Target: 50S ribosomal protein L29, bacterial (possibly one domain of it): MTKKMTELTGAEVNKGVQASESGGTMITGAGIDFYKLLTIRQALQLQMVGMRMSSRLPQGTTLARRHLGLKGNKESLLRQVQELIDRIQAERAADAAERAADAD
Binder: starting minibinder, 78 residues: SSKEKEVIITLEDLEKAKNMSEEEIREFIIRKAKEAGADEAMLRAIKKLGFEALLTIIGLLRQGKIDVKDLEKYFKDD

Here is the predicted structure of the unmutated complex.
Amino acid sequence: MTKKMTELTGAEVNKGVQASESGGTMITGAGIDFYKLLTIRQALQLQMVGMRMSSRLPQGTTLARRHLGLKGNKESLLRQVQELIDRIQAERAADAAERAADAD
Amino acid sequence: SSKEKEVIITLEDLEKAKNMSEEEIREFIIRKAKEAGADEAMLRAIKKLGFEALLTIIGLLRQGKIDVKDLEKYFKDD
Repeated sequence: MTKKMTELTGAEVNKGVQASESGGTMITGAGIDFYKLLTIRQALQLQMVGMRMSSRLPQGTTLARRHLGLKGNKESLLRQVQELIDRIQAERAADAAERAADAD
Repeated sequence: SSKEKEVIITLEDLEKAKNMSEEEIREFIIRKAKEAGADEAMLRAIKKLGFEALLTIIGLLRQGKIDVKDLEKYFKDD
């Protein structure tokens, strides 16, 4: 059963964003979904000021409605997406702090 | 026309911006906005909010967390 992007947790995202042994960052699973969410936020922010990344990419409102199932005007959508990001980032920080405390 | 009020940052522009300083990026974006016919209110909005939004995307590109191809791959629709 596929989990909705609005239900992502910070712990799940941290598992999907890990340093690789080659020195880069490995982005998998929930990590990919989180970076999609960030991109939707950026697309909305650009749309708010009349900017757009490429004429071939959907506007931020379209992305939020299609990929996140959210409703509302562009201002409401941006607020909702930002709130999701803020919650996930707080959970990521808490998860990271808990893992650091458990490490000797 | 309504299309003249839209400032389009191409994927090529983003690729160039990865190698620019923050000041160079600001100048580049303002130049593109003026060329697109942005009025004073739009320029103020870009300086206040749009610049920060673009810097975030450029930062992700520099860190290798997303790629220009990923932007098209993830969200490519007609």

L29 is a small protein of the large ribosomal subunit. The site on it combines three kinds of surface. Helical residues between Tyr35 and Val49 offer a mostly greasy face, with Leu38, Leu46 and Val49 interspersed with polar Thr39, Gln42 and Gln45. Beside them runs a strand, Met51 to Met53, flanked by Gly50 and by a loop that starts at Ser54. Leu63, Arg66 and His67 lie on further helical surface.

The starting binder met this site with three elements. Its first strand (Val7, Ile8, Ile9) paired backbone to backbone with the target's Gly50, Arg52 and Ser54. Its third helix, from Met42 to Leu60, lay against the target's helical face and Met51 and Met53. Near the binder's end, Lys65 and Ile66 touched the target's Tyr35, while Tyr74 and Phe75 covered Lys36, Thr39 and Leu63. Two salt bridges completed the interface: binder Glu6 with target Arg52, and binder Asp77 with target Arg66.

The structures and binding effects described here are computed estimates, and only experiments could confirm them.

Each design below was compared with the parent sequence, meaning the best design up to that point.

## Design 1: L54E

This mutation replaced a leucine in the middle of the binder's helix 3 with glutamate. Computed binding went down by a large margin, and the parent sequence stayed as it was. Leu54 had nestled against the target's Leu46 and Met51, two nonpolar side chains. With Glu54 the model no longer settled on a reliable placement, so no new contacts can be read. A likely reason is that a negative charge is poorly suited to a greasy pocket.

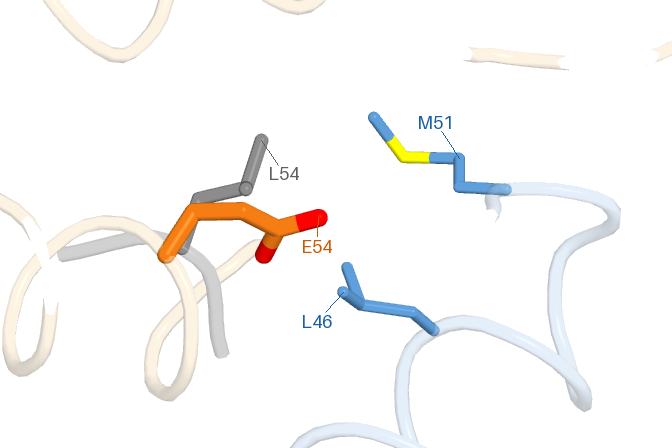
L54E laid onto the earlier design's pose, with the old side chain in gray, the new one in orange and the target's Leu46 and Met51 in blue. The close-ups each come from a single predicted structure, whose polar contacts are dashed; some don't hold up in repeat predictions, and the text doesn't count them.

## Design 2: A53V

Here the neighboring helix 3 residue, Ala53, became valine. By the model, the design was far less likely to bind, and the parent sequence was kept. Ala53 had sat close to the target's Gln45 and Leu46, while its backbone formed a hydrogen bond to Gln42. The variant's placement was too uncertain to show which of these contacts survived. Valine is only modestly larger than alanine, so the result suggests that there was little spare room at this position.

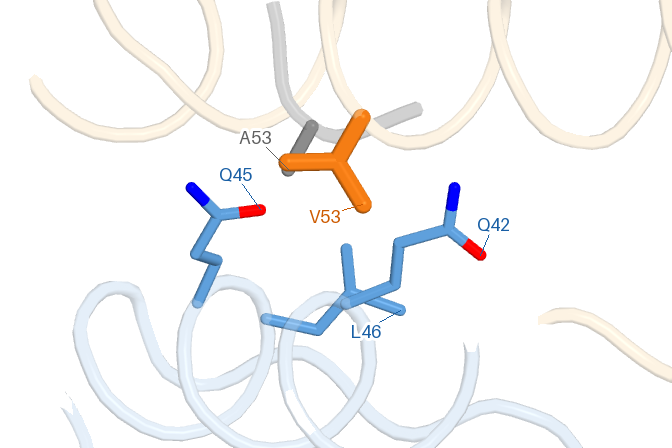
A53V beside the target's Gln42, Gln45 and Leu46.

## Design 3: I9L/A53H/K65I

Three mutations came together: Ile9 in strand 1 to leucine, Ala53 in helix 3 to histidine, and Lys65, in the loop after helix 3, to isoleucine. Computed binding dropped sharply, leaving the parent sequence unchanged. Ile9 had paired through its backbone with the target's Arg52 and Ser54 and rested on Met51; Lys65 had lain against Tyr35. The complex was not modelled with confidence, so the damage cannot be divided among the three. Histidine's bulk at position 53 may have contributed, since valine alone had already done badly there.

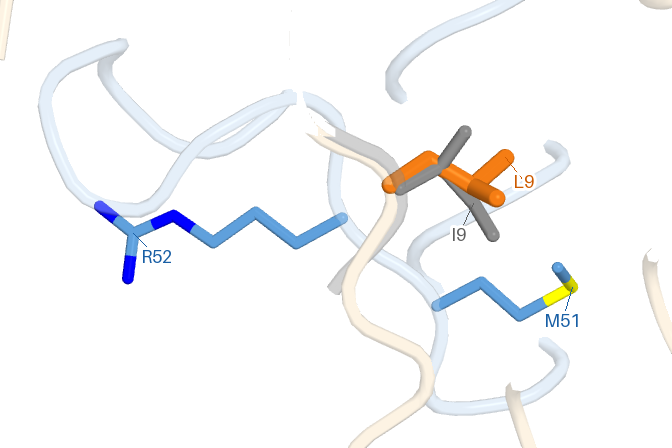
I9L laid onto the earlier design's pose, near the target's Met51 and Arg52.

## Design 4: A53N/T56I/K76R

This design changed Ala53 to asparagine, Thr56 to isoleucine and Lys76 to arginine. The model made it much less likely to bind, so it was not carried forward. In the parent sequence, Thr56 touched the target's Gln42, next to the contacts made by Ala53, while Lys76 had no steady partner on the target. Again the predicted placement was unreliable, and the mutations cannot be separated. Asparagine is another side chain larger than alanine, which fits the idea of a tight spot at position 53 without proving it.

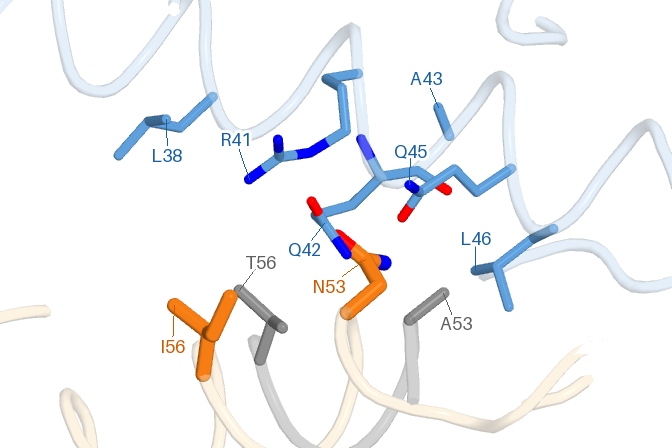
A53N and T56I laid onto the earlier design's pose, around the target's Gln42, Gln45 and Leu46.

## Design 5: I57V

One helix 3 isoleucine, Ile57, was shortened to valine. Computed binding was essentially level with that of the parent sequence, which therefore remained in place. Ile57 had leaned on the target's Gln42 and Met53, and Val57 touched the same two residues. Both side chains are nonpolar and branched, so the swap probably preserved most of what mattered at this position.

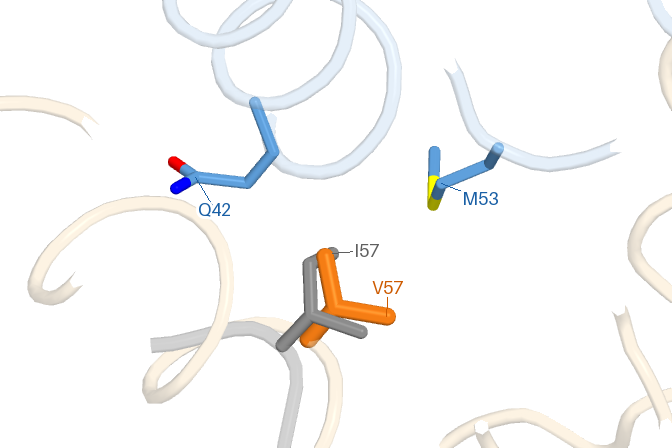
I57V against the target's Gln42 and Met53.

## Design 6: K5Q

Lys5, in the loop leading into strand 1, became glutamine, exchanging a positive charge for a neutral polar group. The model saw no real difference in binding, and the parent sequence stood. Lys5 had made only marginal contact with the target's Gly50, and Gln5 did the same. Elsewhere, the binder's Leu71 picked up a contact with the target's Thr39, with no visible benefit. A residue so lightly engaged probably has little influence on binding.

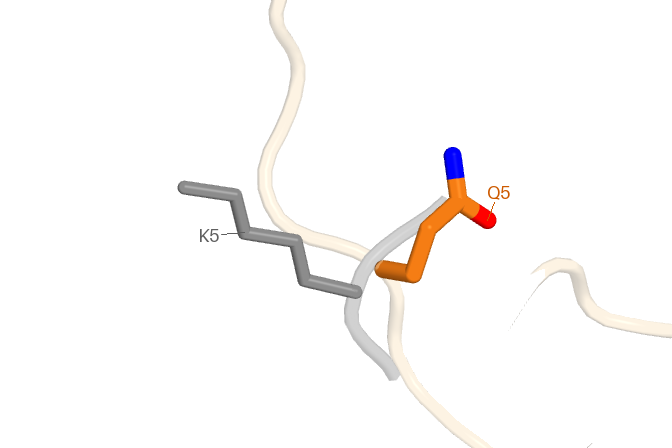
K5Q on the binder, where no target residue is close enough to be drawn.

## Design 7: I8Y/L11Y/E52A

Two tyrosines and an alanine entered together: Ile8 in strand 1 and Leu11 in helix 1 became tyrosine, and Glu52 in helix 3 became alanine. Computed binding went down a great deal, and the parent sequence was retained. Ile8 and Leu11 had both rested on the target's Ser54, while Glu52 only grazed Gln42. No trustworthy placement emerged for the variant. Two large aromatic rings converging near one small serine may have been too much bulk, but this design cannot say which mutation mattered.

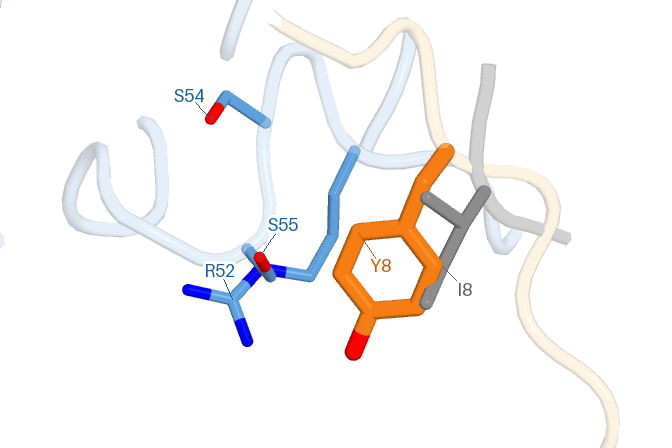
I8Y near the target's Arg52, Ser54 and Ser55.

## Design 8: K65R

Lys65 was changed to arginine, which keeps the positive charge on a larger head group. This made the design less likely to bind, by the model, and the parent sequence was kept. Arg65 still lay against the target's Tyr35 and also hydrogen-bonded to it. Around it, the binder's Asp78 formed a salt bridge with the target's Arg66, but the binder's Lys76 came close to the target's Arg56. That meeting of like charges may have cost something; otherwise the contacts do not account for the decline.

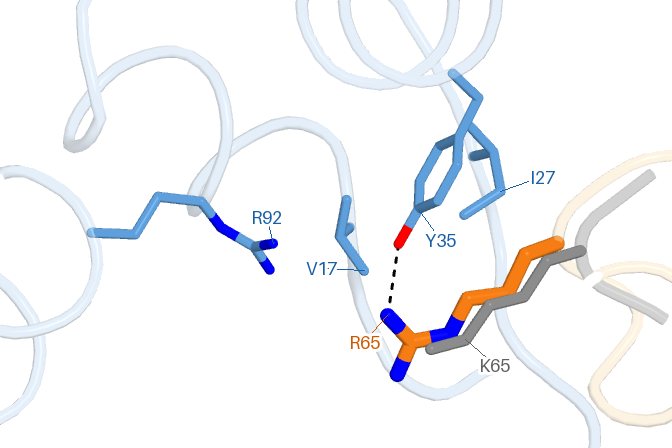
K65R near the target's Val17, Ile27, Tyr35 and Arg92.

## Design 9: I8Y

Here the strand 1 tyrosine was tested alone, in place of Ile8. Computed binding still went down, though less severely than in the triple mutant, and the parent sequence did not change. Tyr8 gained contacts: it hydrogen-bonded to the target's Arg52 and touched Arg52, Ser54 and Ser55, where Ile8 had met only Ser54. The binder's Lys65 also reached Ile27. Meanwhile, the neighboring Ile9 lost its backbone hydrogen bond with Ser54. Perhaps the larger side chain disturbed the strand pairing, at a cost its new contacts did not repay.

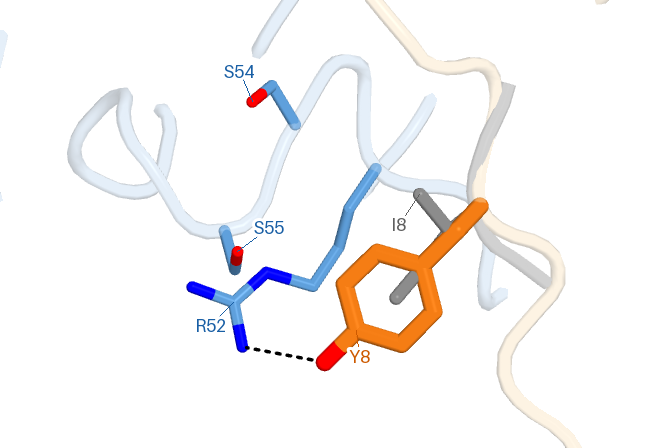
I8Y beside the target's Arg52, Ser54 and Ser55.

## Design 10: I57Q

Position 57 came up again, this time as glutamine. The design was far less likely to bind, by the model, and was set aside. Ile57 had covered the target's Gln42 and Met53; no dependable placement was found for Gln57. Whereas valine had kept the nonpolar character of this position, glutamine brought a polar amide towards Met53, a plausible source of the loss.

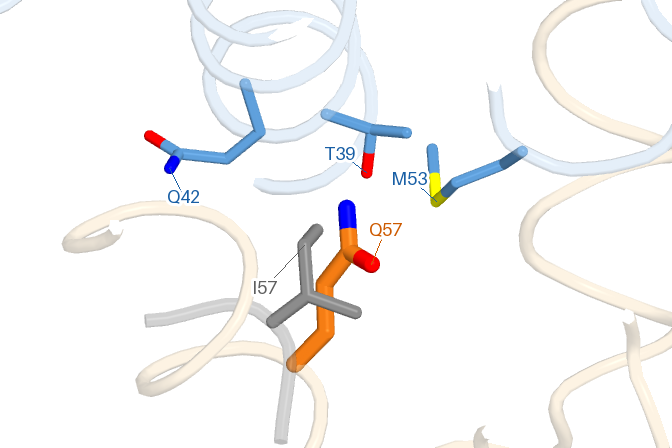
I57Q laid onto the earlier design's pose, near the target's Thr39, Gln42 and Met53.

## Design 11: K65W

Lys65 was replaced by tryptophan, the largest side chain available. Computed binding fell heavily, so the parent sequence remained. A tryptophan might be expected to stack well on the target's Tyr35, which Lys65 had been touching, yet the model could not place the complex with confidence. The size of the ring system, or the loss of the lysine's charge, may be to blame; this design does not distinguish them.

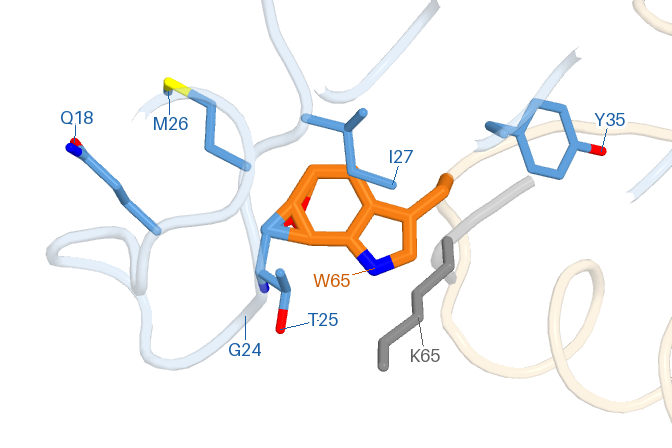
K65W near the target's Thr25, Ile27 and Tyr35.

## Design 12: M42Q

Met42, near the start of helix 3, became glutamine. Computed binding went up, and this design became the new parent sequence. Met42 had rested on the target's Gly50, a residue with no side chain to grip. Gln42 instead used its side chain to hydrogen-bond to the backbone of the target's Val49. The binder's Glu6 lost some of its packing on Arg52, but the balance was still favorable. The likely gain is that a polar side chain could satisfy a polar backbone group that methionine could not.

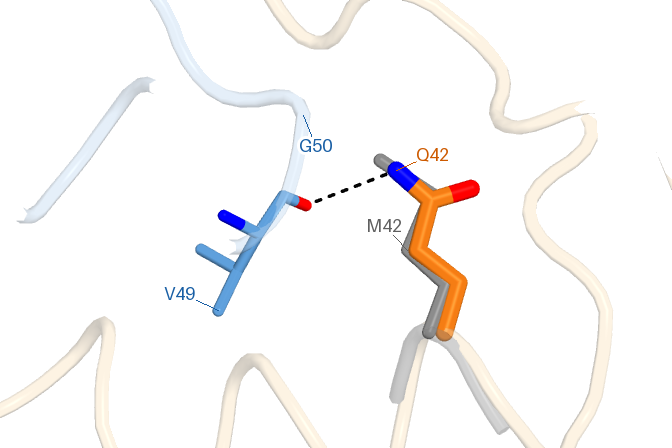
M42Q beside the target's Val49 and Gly50.

## Design 13: L60M

On top of M42Q, Leu60 at the far end of helix 3 was changed to methionine. The model again favored the mutation: computed binding rose, and L60M joined the parent sequence. Leu60 had touched only the target's Tyr35, whereas Met60 reached both Tyr35 and Leu38. Methionine is long, flexible and nonpolar, which probably helped it cover more of this greasy patch.

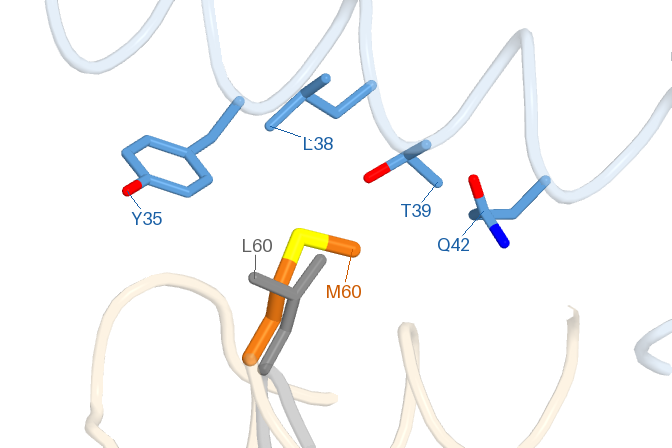
L60M among the target's Tyr35, Leu38, Thr39 and Gln42.

## Design 14: K3N/L49I/L55K

Three mutations were added at once: Lys3 to asparagine near the binder's start, and Leu49 to isoleucine and Leu55 to lysine, both in helix 3. The combination was more likely to bind, by the model, and all three were carried forward. Only position 49 faced the target, and Ile49 kept the contact with Val49 that Leu49 had made. Positions 3 and 55 had no steady target contact before or after. The contacts therefore do not explain the improvement, and no single mutation can claim it.

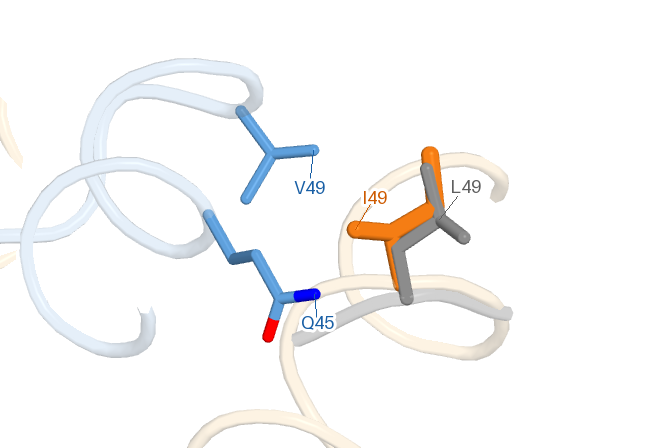
L49I against the target's Gln45 and Val49.

## Design 15: I57Q

The glutamine at position 57 was now tried in the improved parent sequence. Computed binding again went down by a large margin, and the parent sequence held. This time the contacts could be read. Gln57 still touched the target's Gln42 and Met53, and the binder's Ile29 and Leu54 gained contacts with nonpolar target residues. However, Ala53 lost its backbone hydrogen bond to Gln42, and Met60 lost its hold on Leu38. Keeping the same neighbors was evidently not enough, perhaps because a polar side chain suits Met53 poorly.

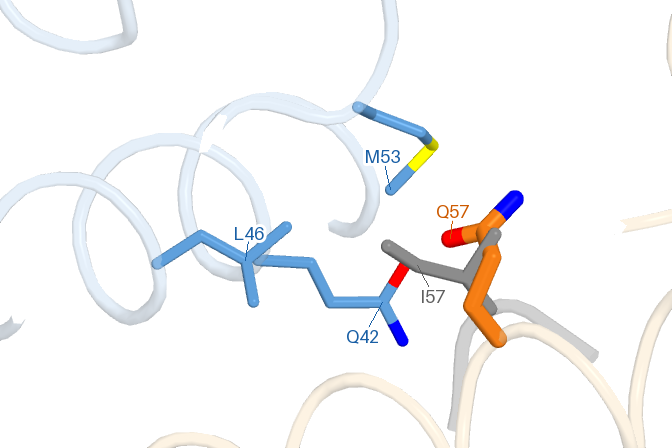
I57Q near the target's Gln42, Leu46 and Met53.

## Design 16: E6R/G50L/A53M

This design changed Glu6 to arginine, Gly50 in helix 3 to leucine and Ala53 to methionine. It was much less likely to bind, by the model, and the parent sequence was left alone. Glu6 had formed a salt bridge with the target's Arg52, Gly50 had made slight contact with Leu46, Val49 and Met51, and Ala53 had kept its usual close fit. The modelled placement was not reliable. Arginine facing Arg52 would set like charges against each other, a probable handicap, though the two bulkier helix residues could equally have done the harm.

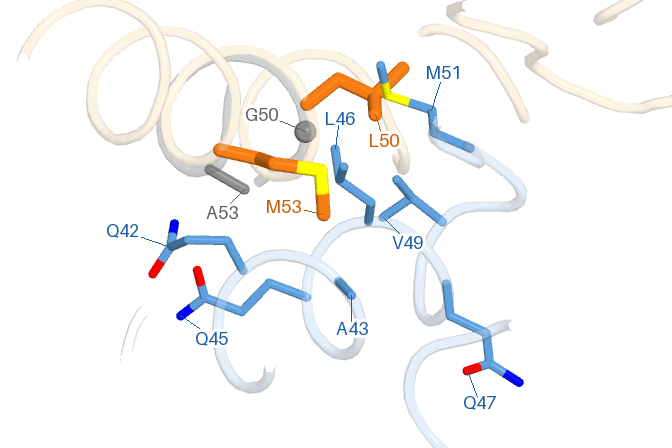
G50L and A53M laid onto the earlier design's pose, near the target's Gln42, Leu46, Val49 and Met51.

## The best design and what the target wants

The best design overall was the one carrying M42Q, L60M and K3N/L49I/L55K. Its computed binding was far better than that of the starting sequence, and its predicted interface was confident.

Final binder sequence: SSNEKEVIITLEDLEKAKNMSEEEIREFIIRKAKEAGADEAQLRAIKKIGFEALKTIIGMLRQGKIDVKDLEKYFKDD

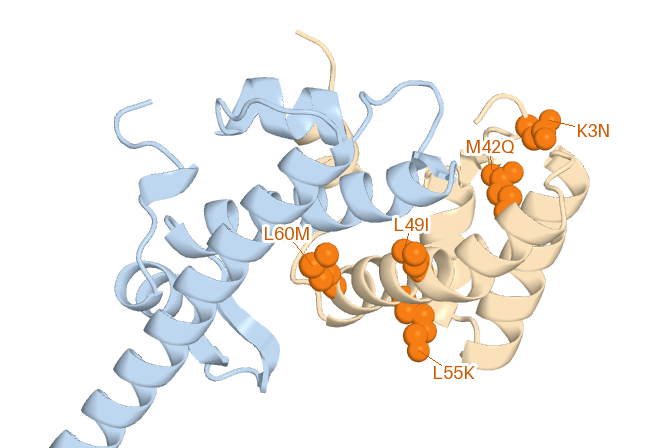
The whole final complex, with the target in pale blue, the binder in pale orange and the side chains that differ from the start shown as orange spheres.

The predictions favor a binder that pairs a strand with the target's Gly50 to Ser54 and lays a helix along its Tyr35 to Val49 face. In the strand, Ile8 did better than tyrosine, even though tyrosine made more contacts. Glu6 is a sensible partner for the target's Arg52, but its replacement was tested only alongside other mutations.

Along the helix, position 53 calls for something small: valine alone was strongly unfavorable, and histidine, asparagine and methionine all appeared in combinations that fared badly. Position 57 needs a nonpolar side chain, with isoleucine and valine about equal and glutamine poor in both settings. Position 54 did not tolerate glutamate. Position 60 favors methionine over leucine, and position 42 favors glutamine, which can reach the backbone of Val49. Isoleucine at 49 is acceptable, but its own contribution is unknown.

At position 65, lysine beside Tyr35 outperformed arginine and tryptophan; isoleucine was tried only in company. The predictions thus advise against charge in the greasy center, extra bulk where the helix sits close, and judging a mutation by its number of contacts alone.